The target is a putative tagatose 6-phosphate kinase from Pseudomonadota, and the sequence used here may be just one domain of it. The binding site centers on a helix near the end of the chain, which carries both hydrophobic and positively charged side chains.

Target sequence: MKTLIARHKAGEHIGICSVCSAHPLVIEAALAFDRNSTRKVLIEATSNQVNQFGGYTGMTPADFREFVFTIADKVGFARERIILGGDHLGPNCWQQENADAAMEKSVELVKAYVRAGFSKIHLDASMSCAGDPIPLAPETVAERAAVLCFALLRKVWRQIASVSN

The binder is a nanobody of 121 residues, starting from this sequence: QVQLVESGGGLVQAGGSLRLSCAASGRTDGILNKGWFRQAPGKEREFVAVVAVKGNYTDYAHSVKGRFTISRDNAKNTVYLQMNSLKPEDTAVYYCAVDKLDSEGNLPFYWGQGTQVTVSS

Predicted structure:
């Protein structure tokens, strides 16, 4: 089951093209493929690729948004047809750290994605951090997921007030 | 699908208190958070407070923190907003809201009709 915690707009079409890549040629090809249609395109990044510290791409979520929009402008794809997504957002980037430190960074990660206007979010708190049991107990997975979920949703609640009637 | 009915609004003098209630009915399974927004005349609707259905997670707008307290009673499907130390700037229509996770993974919001709160100076 796909976990979708937040939406940018009500009534989003679920059967859209989905691309998880930070490579400019892949993103360009995905947008060009649908340029002459009316469909939306989902462009995703993982926390390893794009995070509040830049990830391995050197881009924050805001930087990634501008990067994607610049490519969209280049190929003549309307920006409003792009859905930005965060894939597997959680402590996996910081698994070598203790759980408290990794979770603090994960909360800031989720906040950064929401602040940048990402509207499809997949949370993943299932992995063990330094000092955790392997595998992580289901109760601990649920607790960590709840922390990230609320961090996400409090930002959504605040943002909906700023853009809705 | 989900019906929200607010109560407890009214006229109160500055410095006074009011307690808003919002009862949810209908298909309430899947509600993740409950909360309040408000809209003053001529202004955009703004966030006031939110509480998670599970756990002890709350958040407040800066302008109300320390004066307002959100709580819920899950057995009654009800969320409350205790408003203390009320100011004329708190005058608004207060809207109850919930977010609900649907079977497709979307998180639609449901809104009440609103209750008027008027704080006289």
């Amino acid at each position: 089951m796909k976990t979708l915690i937040a939406r940018h707009k009500a009534g989003e079409h679920i059967g859209i093209c989905s691309v998880c890549s930070a490579h400019p040629l892949v993103i360009e090809a995905a947008l060009a493929f649908d340029r002459n249609s009316t469909r939306k395109v989902l462009i995703e990044a993982t926390s390893n690729q794009v995070n509040q510290f830049g990830g391995y791409t050197g881009m924050t979520p805001a930087d990634f948004r501008e990067f994607v929009f610049t490519i969209a402008d280049k190929v003549g794809f309307a920006r409003e047809r792009i859905i930005l997504g965060g894939d597997h957002l959680g402590p996996n980037c910081w698994q070598q750290e203790n759980a408290d430190a990794a979770m603090e960074k994960s909360v800031e990660l989720v906040k950064a994605y929401v602040r940048a206007g990402f509207s499809k979010i997949h949370l993943d708190a299932s992995m063990s951090c330094a000092g955790d049991p392997i595998p992580l107990a289901p109760e601990t997975v649920a607790e960590r997921a709840a922390v990230l979920c609320f961090a996400l949703l409090r930002k959504v609640w605040r943002q909906i007030a700023s853009v809705s009637n | 699908q989900v019906q929200l009915v607010e109560s407890g609004g009214g006229l109160v003098q500055a410095g006074g208190s009011l307690r808003l209630s919002c009862a949810a009915s209908g298909r309430t399974d899947g509600i993740l958070n409950k909360g309040w927004f408000r809209q003053a005349p001529g202004k955009e609707r703004e966030f006031v407070a939110v509480v998670a259905v599970k756990g002890n997670y709350t958040d407040y707008a800066h302008s109300v923190k320390g004066r307002f307290t959100i709580s819920r009673d899950n057995a009654k499907n009800t969320v409350y907003l205790q408003m203390n130390s009320l100011k004329p700037e708190d005058t608004a229509v207060y809207y109850c809201a919930v977010d609900k996770l649907d079977s497709e993974g979307n998180l639609p919001f449901y809104w009440g009709q609103g209750t008027q709160v008027t704080v006289s100076s």

Residues are numbered sequentially along each chain, without an antibody numbering scheme. None of these binders has been made or tested; all structures and binding effects are computed.

At the start, the nanobody's three binding loops (CDR1, CDR2 and CDR3) and part of its framework lie against the target's helix, from Phe150 to Ile160. Binder residues Phe37, Phe47 and Val50 are among those surrounding the target's Trp157. Each design is made from, and compared with, the best so far, called the template. Edited residues always belong to the binder.

## Design 1: position 101

The edit is alanine in place of Leu101, a CDR3 residue with no steady target contact. The bottom line is that predicted binding is about the same.

Alanine makes no steady contact either. In this pose, trimming the side chain seems to remove nothing the interface uses. The template keeps leucine.

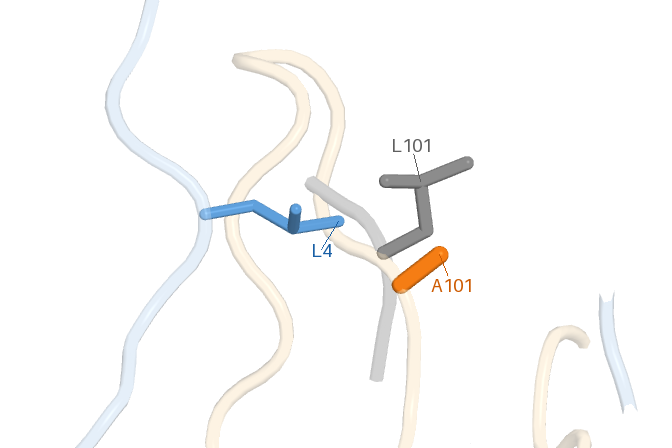
Alanine in place of Leu101 near the target's Leu4, with the old side chain gray, the new one orange and the target's residues blue. Each close-up shows one of several predicted models, with close polar atoms joined by dashes; only those that persist from model to model count as bonds in the text.

## Design 2: position 59

This design has glutamate in place of Asp59. The CDR2 aspartate rests against the target's Arg154 and forms salt bridges with both Arg154 and Arg158. The predicted verdict on binding: much worse.

The model cannot place this binder with confidence. Glutamate keeps the negative charge but carries it one carbon farther out, so the arginine pair probably requires the right reach as well as the right charge. Asp59 stays.

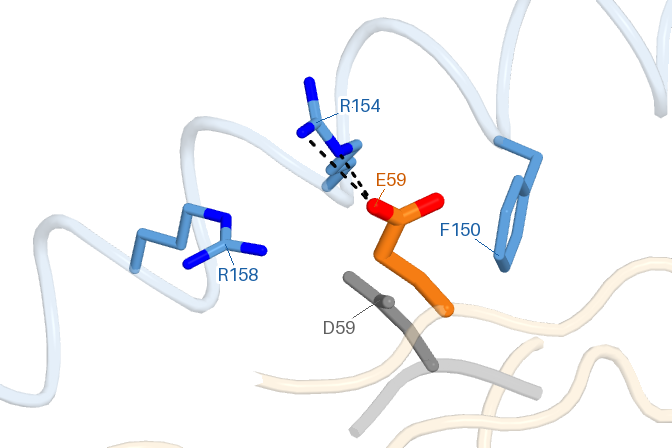
Glutamate in place of Asp59, with the target's Phe150, Arg154 and Arg158.

## Design 3: positions 107 and 109

Two CDR3 edits come together: isoleucine in place of Leu107 and glutamine in place of Phe109. The leucine touches the target's Leu153, while the phenylalanine covers Val156, Trp157 and Ile160. With this pair, predicted binding suffers badly.

No reliable pose emerges. A polar amide is a poor substitute for a ring on a hydrophobic patch, and isoleucine branches closer to the backbone than leucine does. Either could be responsible, and neither is kept.

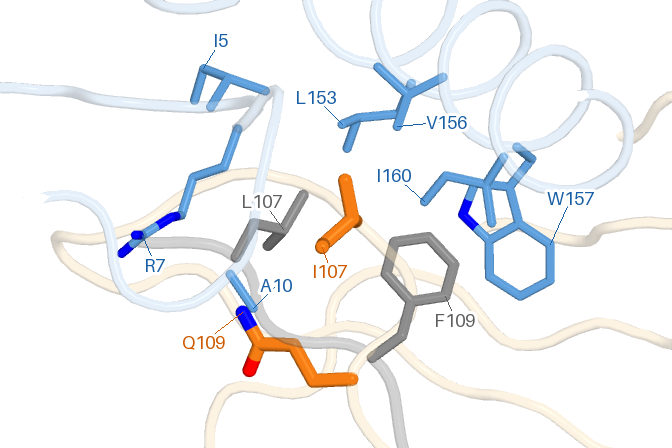
Isoleucine in place of Leu107 and glutamine in place of Phe109, laid onto the earlier pose near the target's Leu153, Val156, Trp157 and Ile160.

## Design 4: positions 58 and 106

Here we have lysine in place of Thr58 and leucine in place of Asn106. The threonine, in CDR2, only grazes the target's Phe150, and the asparagine, in CDR3, has no lasting contact. In the modelled complex, this variant binds about as favorably as the template.

Lysine still only grazes Phe150, and leucine finds no partner. Added charge or hydrophobicity seems to count for little when the side chain has so little to touch. The template is unchanged.

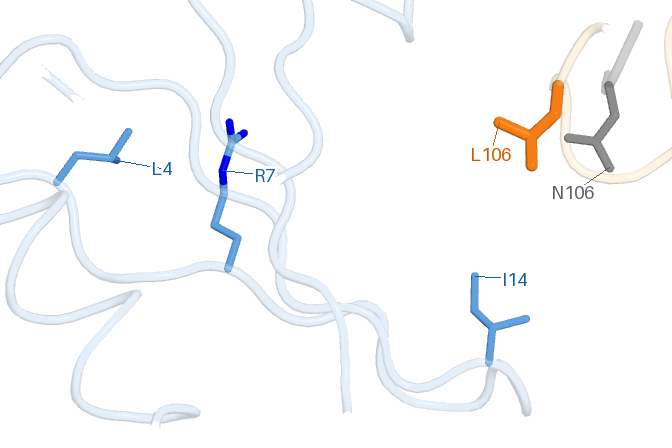
Leucine in place of Asn106, with the target's Leu4, Arg7 and Ile14.

## Design 5: position 33

The edit is valine in place of Asn33, a CDR1 residue lying against the target's Trp157. It is predicted to strengthen binding.

Valine touches the target's Phe150 and Leu153 as well as Trp157. These residues occupy successive turns on one face of the helix, and a compact nonpolar side chain plausibly suits that surface better than an amide. Other contacts adjust: the binder's Trp111 reaches the target's Ile160, while its Asp99, Leu107 and Phe109 lose their packing against Trp157, Leu153 and Val156, respectively. The Val33 design becomes the template.

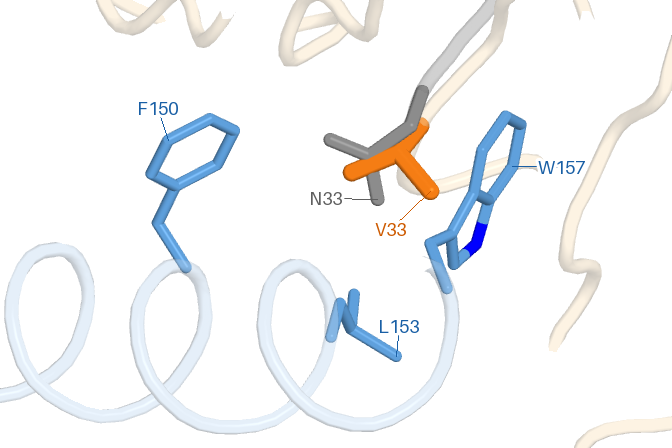
Valine in place of Asn33, with the target's Phe150, Leu153 and Trp157.

## Design 6: positions 35 and 105

This design has asparagine in place of Gly35 and histidine in place of Gly105. Gly35, in CDR1, brushes the target's Trp157; Gly105, in CDR3, brushes its Ile5, Ala6 and Arg7. The bottom line is far poorer predicted binding.

The complex has no dependable arrangement. Glycine fits tight spaces and permits backbone angles that other residues resist, so either edit could cause crowding or strain. This pair cannot tell us which, and both glycines remain.

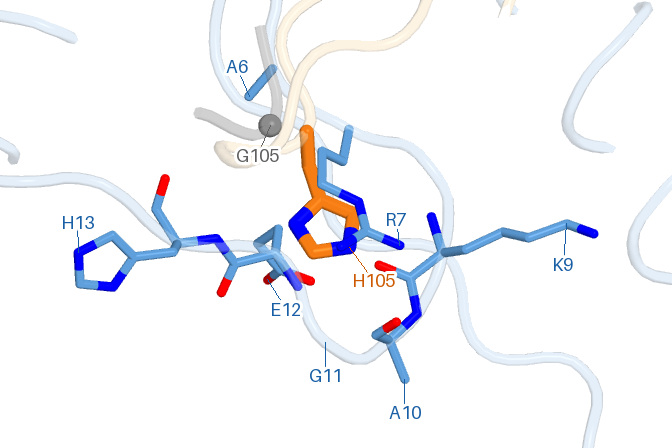
Histidine in place of Gly105, laid onto the earlier pose near the target's Ala6, Arg7, Ala10 and His13.

## Design 7: position 34

Next is proline in place of Lys34, a CDR1 residue in only faint contact with the target's Trp157. The computed verdict on binding: greatly worsened.

The model finds no convincing pose, which the loss of so faint a contact does not explain. Proline restricts the backbone and lacks an amide hydrogen, so it may distort the segment that positions the binder's Val33. Lysine is retained.

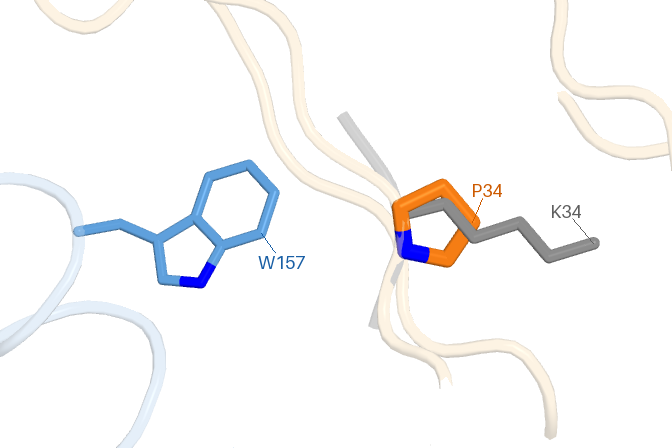
Proline in place of Lys34, laid onto the earlier pose beside the target's Trp157.

## Design 8: positions 33 and 57

The edits are serine in place of Val33 and phenylalanine in place of Tyr57. Valine contacts the target's Phe150, Leu153 and Trp157, and the CDR2 tyrosine contacts its Ala146 and Phe150. As for predicted binding, it is essentially unaffected.

Serine gives up Phe150 and Leu153 but lies against Trp157 and hydrogen bonds to it. Phenylalanine keeps the tyrosine's partners and adds Val147. Elsewhere, the binder's Asp99 and Phe109 regain their packing against Trp157 and Val156, while its Glu44 leaves the target's Ser162. Gains and losses may cancel, so we cannot call either edit neutral by itself. Neither is carried forward.

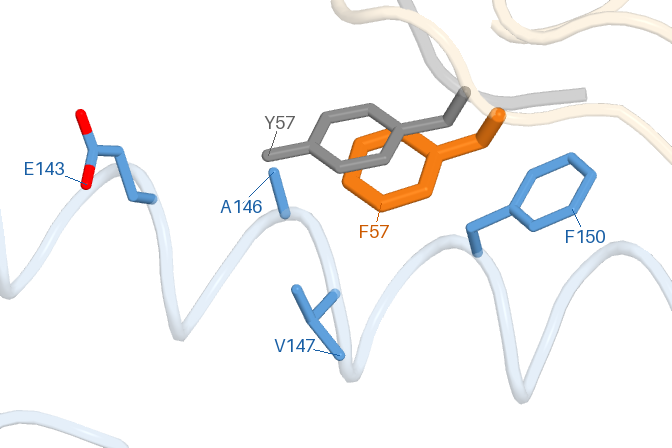
Phenylalanine in place of Tyr57, with the target's Glu143, Ala146, Val147 and Phe150.

## Design 9: positions 99 and 104

This design has arginine in place of Asp99 and serine in place of Glu104, both in CDR3. The aspartate hydrogen bonds to the target's Trp157, and the glutamate just reaches its His13. In the modelled complex, the variant binds far less favorably than the template.

No trustworthy pose is found. Arginine is bulky and cannot accept a hydrogen bond from the tryptophan's ring NH, which makes it a plausible cause. But the pair also removes two negative charges, and the serine's share is unknown. Both edits are dropped.

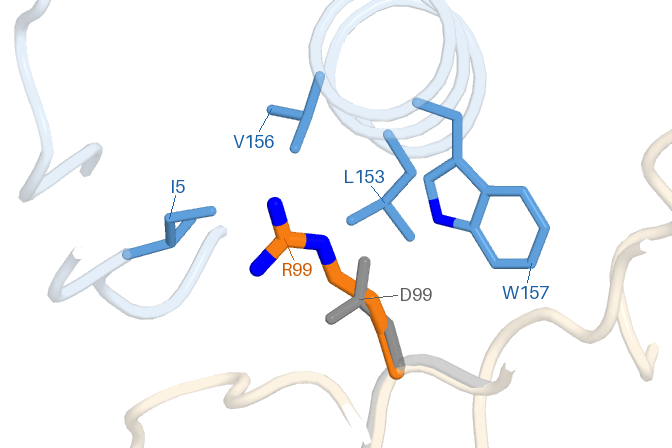
Arginine in place of Asp99, laid onto the earlier pose near the target's Leu153, Val156 and Trp157.

## Design 10: position 32

The edit is alanine in place of Leu32, a CDR1 residue that leans on the target's Leu153. The calculation predicts much stronger binding.

Alanine itself only skims the target's Cys149 and Leu153, but the pose shifts. The binder's Leu101 now packs against the target's Leu123 and Cys149, and its Asp99 against Trp157, although its Asp59 loses contact with Phe150. The bulky leucine may have been keeping CDR3 from settling onto the target. Notice that Leu101, dispensable in Design 1, is now part of the interface. This design becomes the template, with Ala32 and Val33.

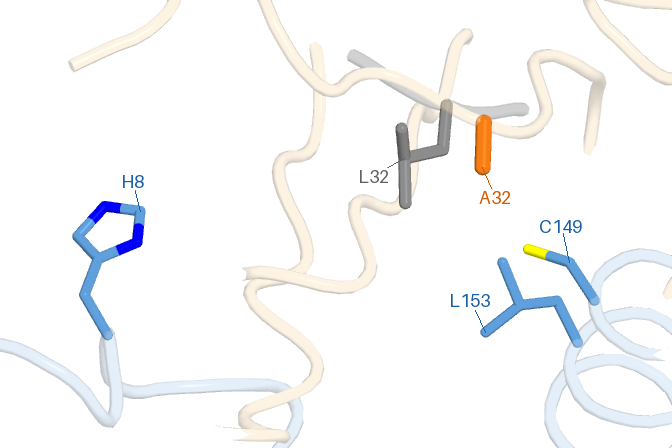
Alanine in place of Leu32, with the target's His8, Cys149 and Leu153.

## Design 11: position 57

Here the edit is leucine in place of Tyr57, whose ring lies on the target's Ala146 and Phe150. The bottom line is poorer predicted binding.

Leucine keeps Phe150 and trades Ala146 for Val147. Since phenylalanine was tolerated in Design 8, albeit alongside another edit, a flat aromatic ring probably covers this end of the helix better than a branched side chain. Tyr57 stays.

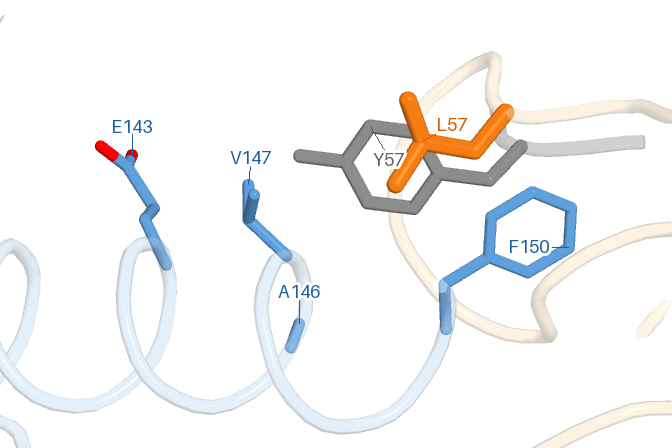
Leucine in place of Tyr57, with the target's Glu143, Ala146, Val147 and Phe150.

## Design 12: position 33

Serine in place of Val33 now appears alone, on the Ala32 template. The valine still spans the target's Phe150, Leu153 and Trp157. The predicted verdict on binding: much worse.

Serine again touches only Trp157, with a hydrogen bond. The pose shifts, and the binder's Leu101 loses the target's Leu123, Cys149 and Leu152. Valine seems to support the arrangement that brings Leu101 in. The template of Design 8 had no such contacts to lose, which may explain the different result, although Phe57 could also have compensated there. Valine is kept.

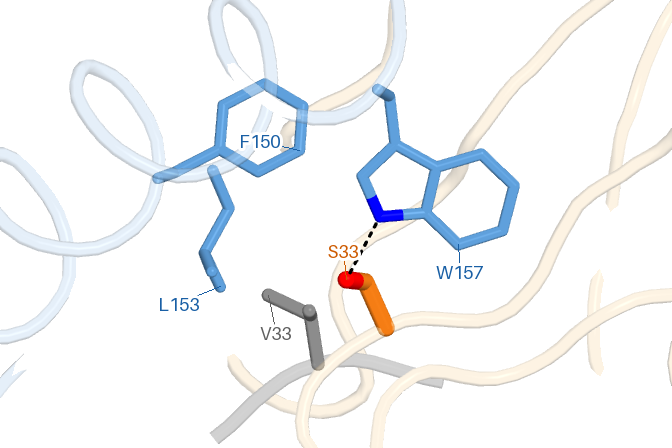
Serine in place of Val33, with the target's Phe150, Leu153 and Trp157.

## Design 13: position 109

The edit is leucine in place of Phe109, which sits against the target's Trp157 and Ile160. With this edit, computed binding suffers severely.

Leucine reaches the same partners, but the binder's Asp99 loses its packing against Trp157, and its Leu101 loses the target's Leu123 and Cys149. The ring may therefore brace the rest of CDR3 as well as cover the target. Phe109 remains.

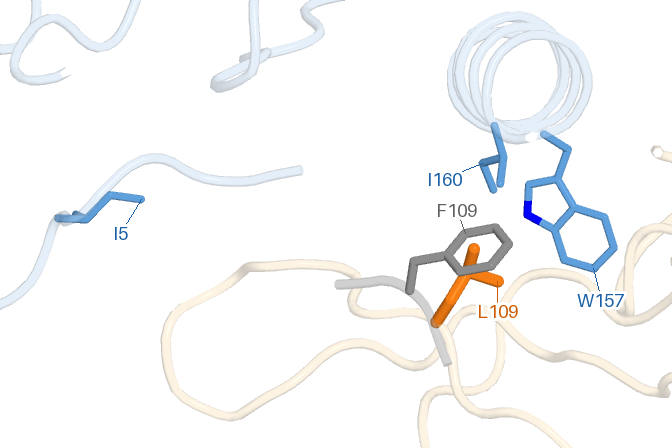
Leucine in place of Phe109, with the target's Ile5, Trp157 and Ile160.

## Design 14: position 59

This design has asparagine in place of Asp59, the salt-bridge partner of the target's Arg154 and Arg158. In the modelled complex, it binds much less favorably than the template.

The binder has no confident placement. Asparagine has nearly the shape of aspartate without the charge, whereas glutamate in Design 2 had the charge with a longer reach. Together they suggest that this position needs both a negative charge and a short side chain. Aspartate stays.

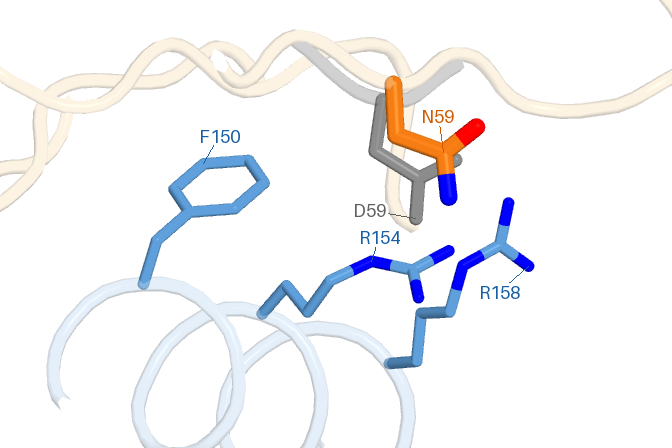
Asparagine in place of Asp59, laid onto the earlier pose near the target's Phe150, Arg154 and Arg158.

## Design 15: position 97

The edit is methionine in place of Ala97, at the base of CDR3, where the methyl group meets the target's Trp157. It is predicted to weaken binding greatly.

The binder adopts a different pose, with methionine against the target's Phe150 instead. The longer side chain probably fills space that Trp157 needs. The template keeps alanine.

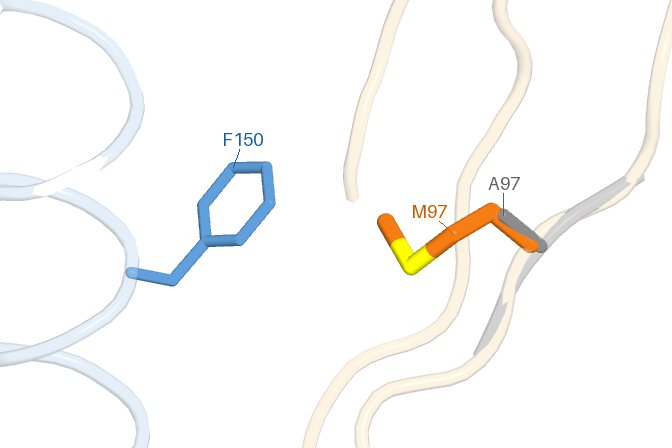
Methionine in place of Ala97 near the target's Phe150, with the old binder laid onto the new pose.

## Design 16: position 35

Here we have serine in place of Gly35, which lightly touches the target's Trp157. The bottom line is far poorer predicted binding.

Again the pose is different, and the new side chain meets the target's Phe150. Glycine likely leaves room for the tryptophan, and even serine may be too large. That reading also fits the asparagine in Design 6. Gly35 is retained.

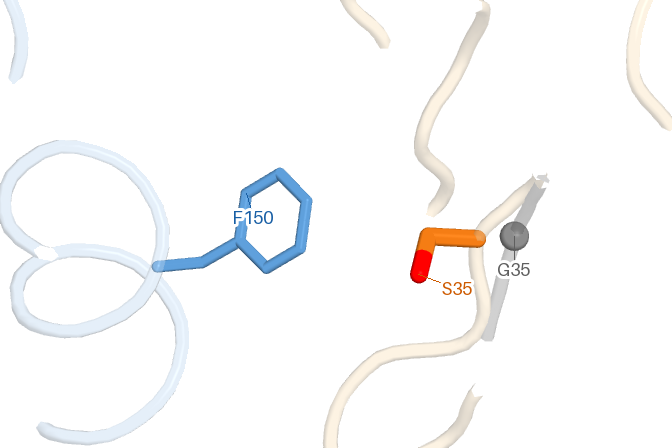
Serine in place of Gly35 near the target's Phe150, with the old binder laid onto the new pose.

## Design 17: positions 99 and 107

The edits are glutamine in place of Asp99 and methionine in place of Leu107. The aspartate lies against the target's Leu153 and Trp157 and hydrogen bonds to the latter. The leucine makes only glancing contact with the target's Ser119, Leu152, Leu153 and Val156. The computed verdict on binding: improved.

Glutamine preserves the aspartate's contacts, hydrogen bond included, so a negative charge appears unnecessary here. Methionine packs against the target's Ser119, Ile121, Leu152 and Leu153. Its flexible chain may fit better between the helix and the neighboring strand, while a neutral amide may be cheaper to bury than a carboxylate. We cannot divide the credit, and both edits are carried forward.

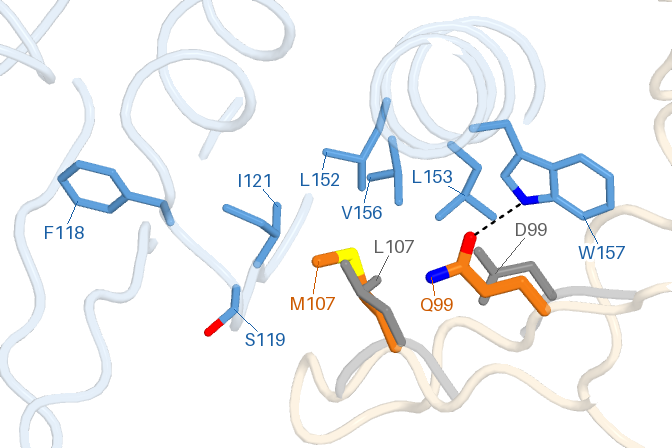
Methionine in place of Leu107 and glutamine in place of Asp99, with the target's Ser119, Ile121, Leu152, Leu153 and Trp157.

## What this target wants from a binder

The best design overall is Design 17, carrying Ala32, Val33, Gln99 and Met107. Its modelled interface is confident, and it is predicted to bind far better than the starting nanobody.

Final sequence: QVQLVESGGGLVQAGGSLRLSCAASGRTDGIAVKGWFRQAPGKEREFVAVVAVKGNYTDYAHSVKGRFTISRDNAKNTVYLQMNSLKPEDTAVYYCAVQKLDSEGNMPFYWGQGTQVTVSS

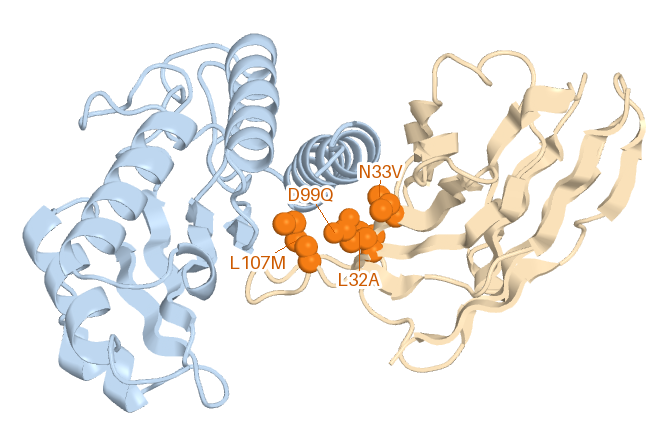
The whole final complex, with the target pale blue, the binder pale orange and the side chains that differ from the start as orange spheres.

The predictions favor a binder that encloses the target's Trp157 while leaving it room. The binder's Phe37, Phe47, Val50 and Phe109 supply hydrophobic walls, Gly35 and Ala97 stay small, and position 99 offers a hydrogen-bond partner. Along the helix, the models prefer valine at binder position 33 and an aromatic ring at 57, both meeting the target's Phe150. At 59 they prefer aspartate, which in the final complex rests on the target's Arg154 and forms a salt bridge with Arg158. That arginine also hydrogen bonds to the backbone of the binder's Tyr60.

The predictions also favor a small residue at binder position 32, apparently because it lets CDR3 extend the interface toward the target's strand. There the binder's Leu101 and Met107 provide nonpolar packing, and its Glu104 and Gly105 make hydrogen bonds involving the backbone with the target's His122 and Ile121.

They argue against added bulk at binder positions 35 and 97, proline at 34, a longer or uncharged residue at 59, leucine for either ring at 57 and 109, and serine at 33 once Ala32 is present. A position's value can change when the pose shifts, so each edit needs to be judged on the template that will carry it.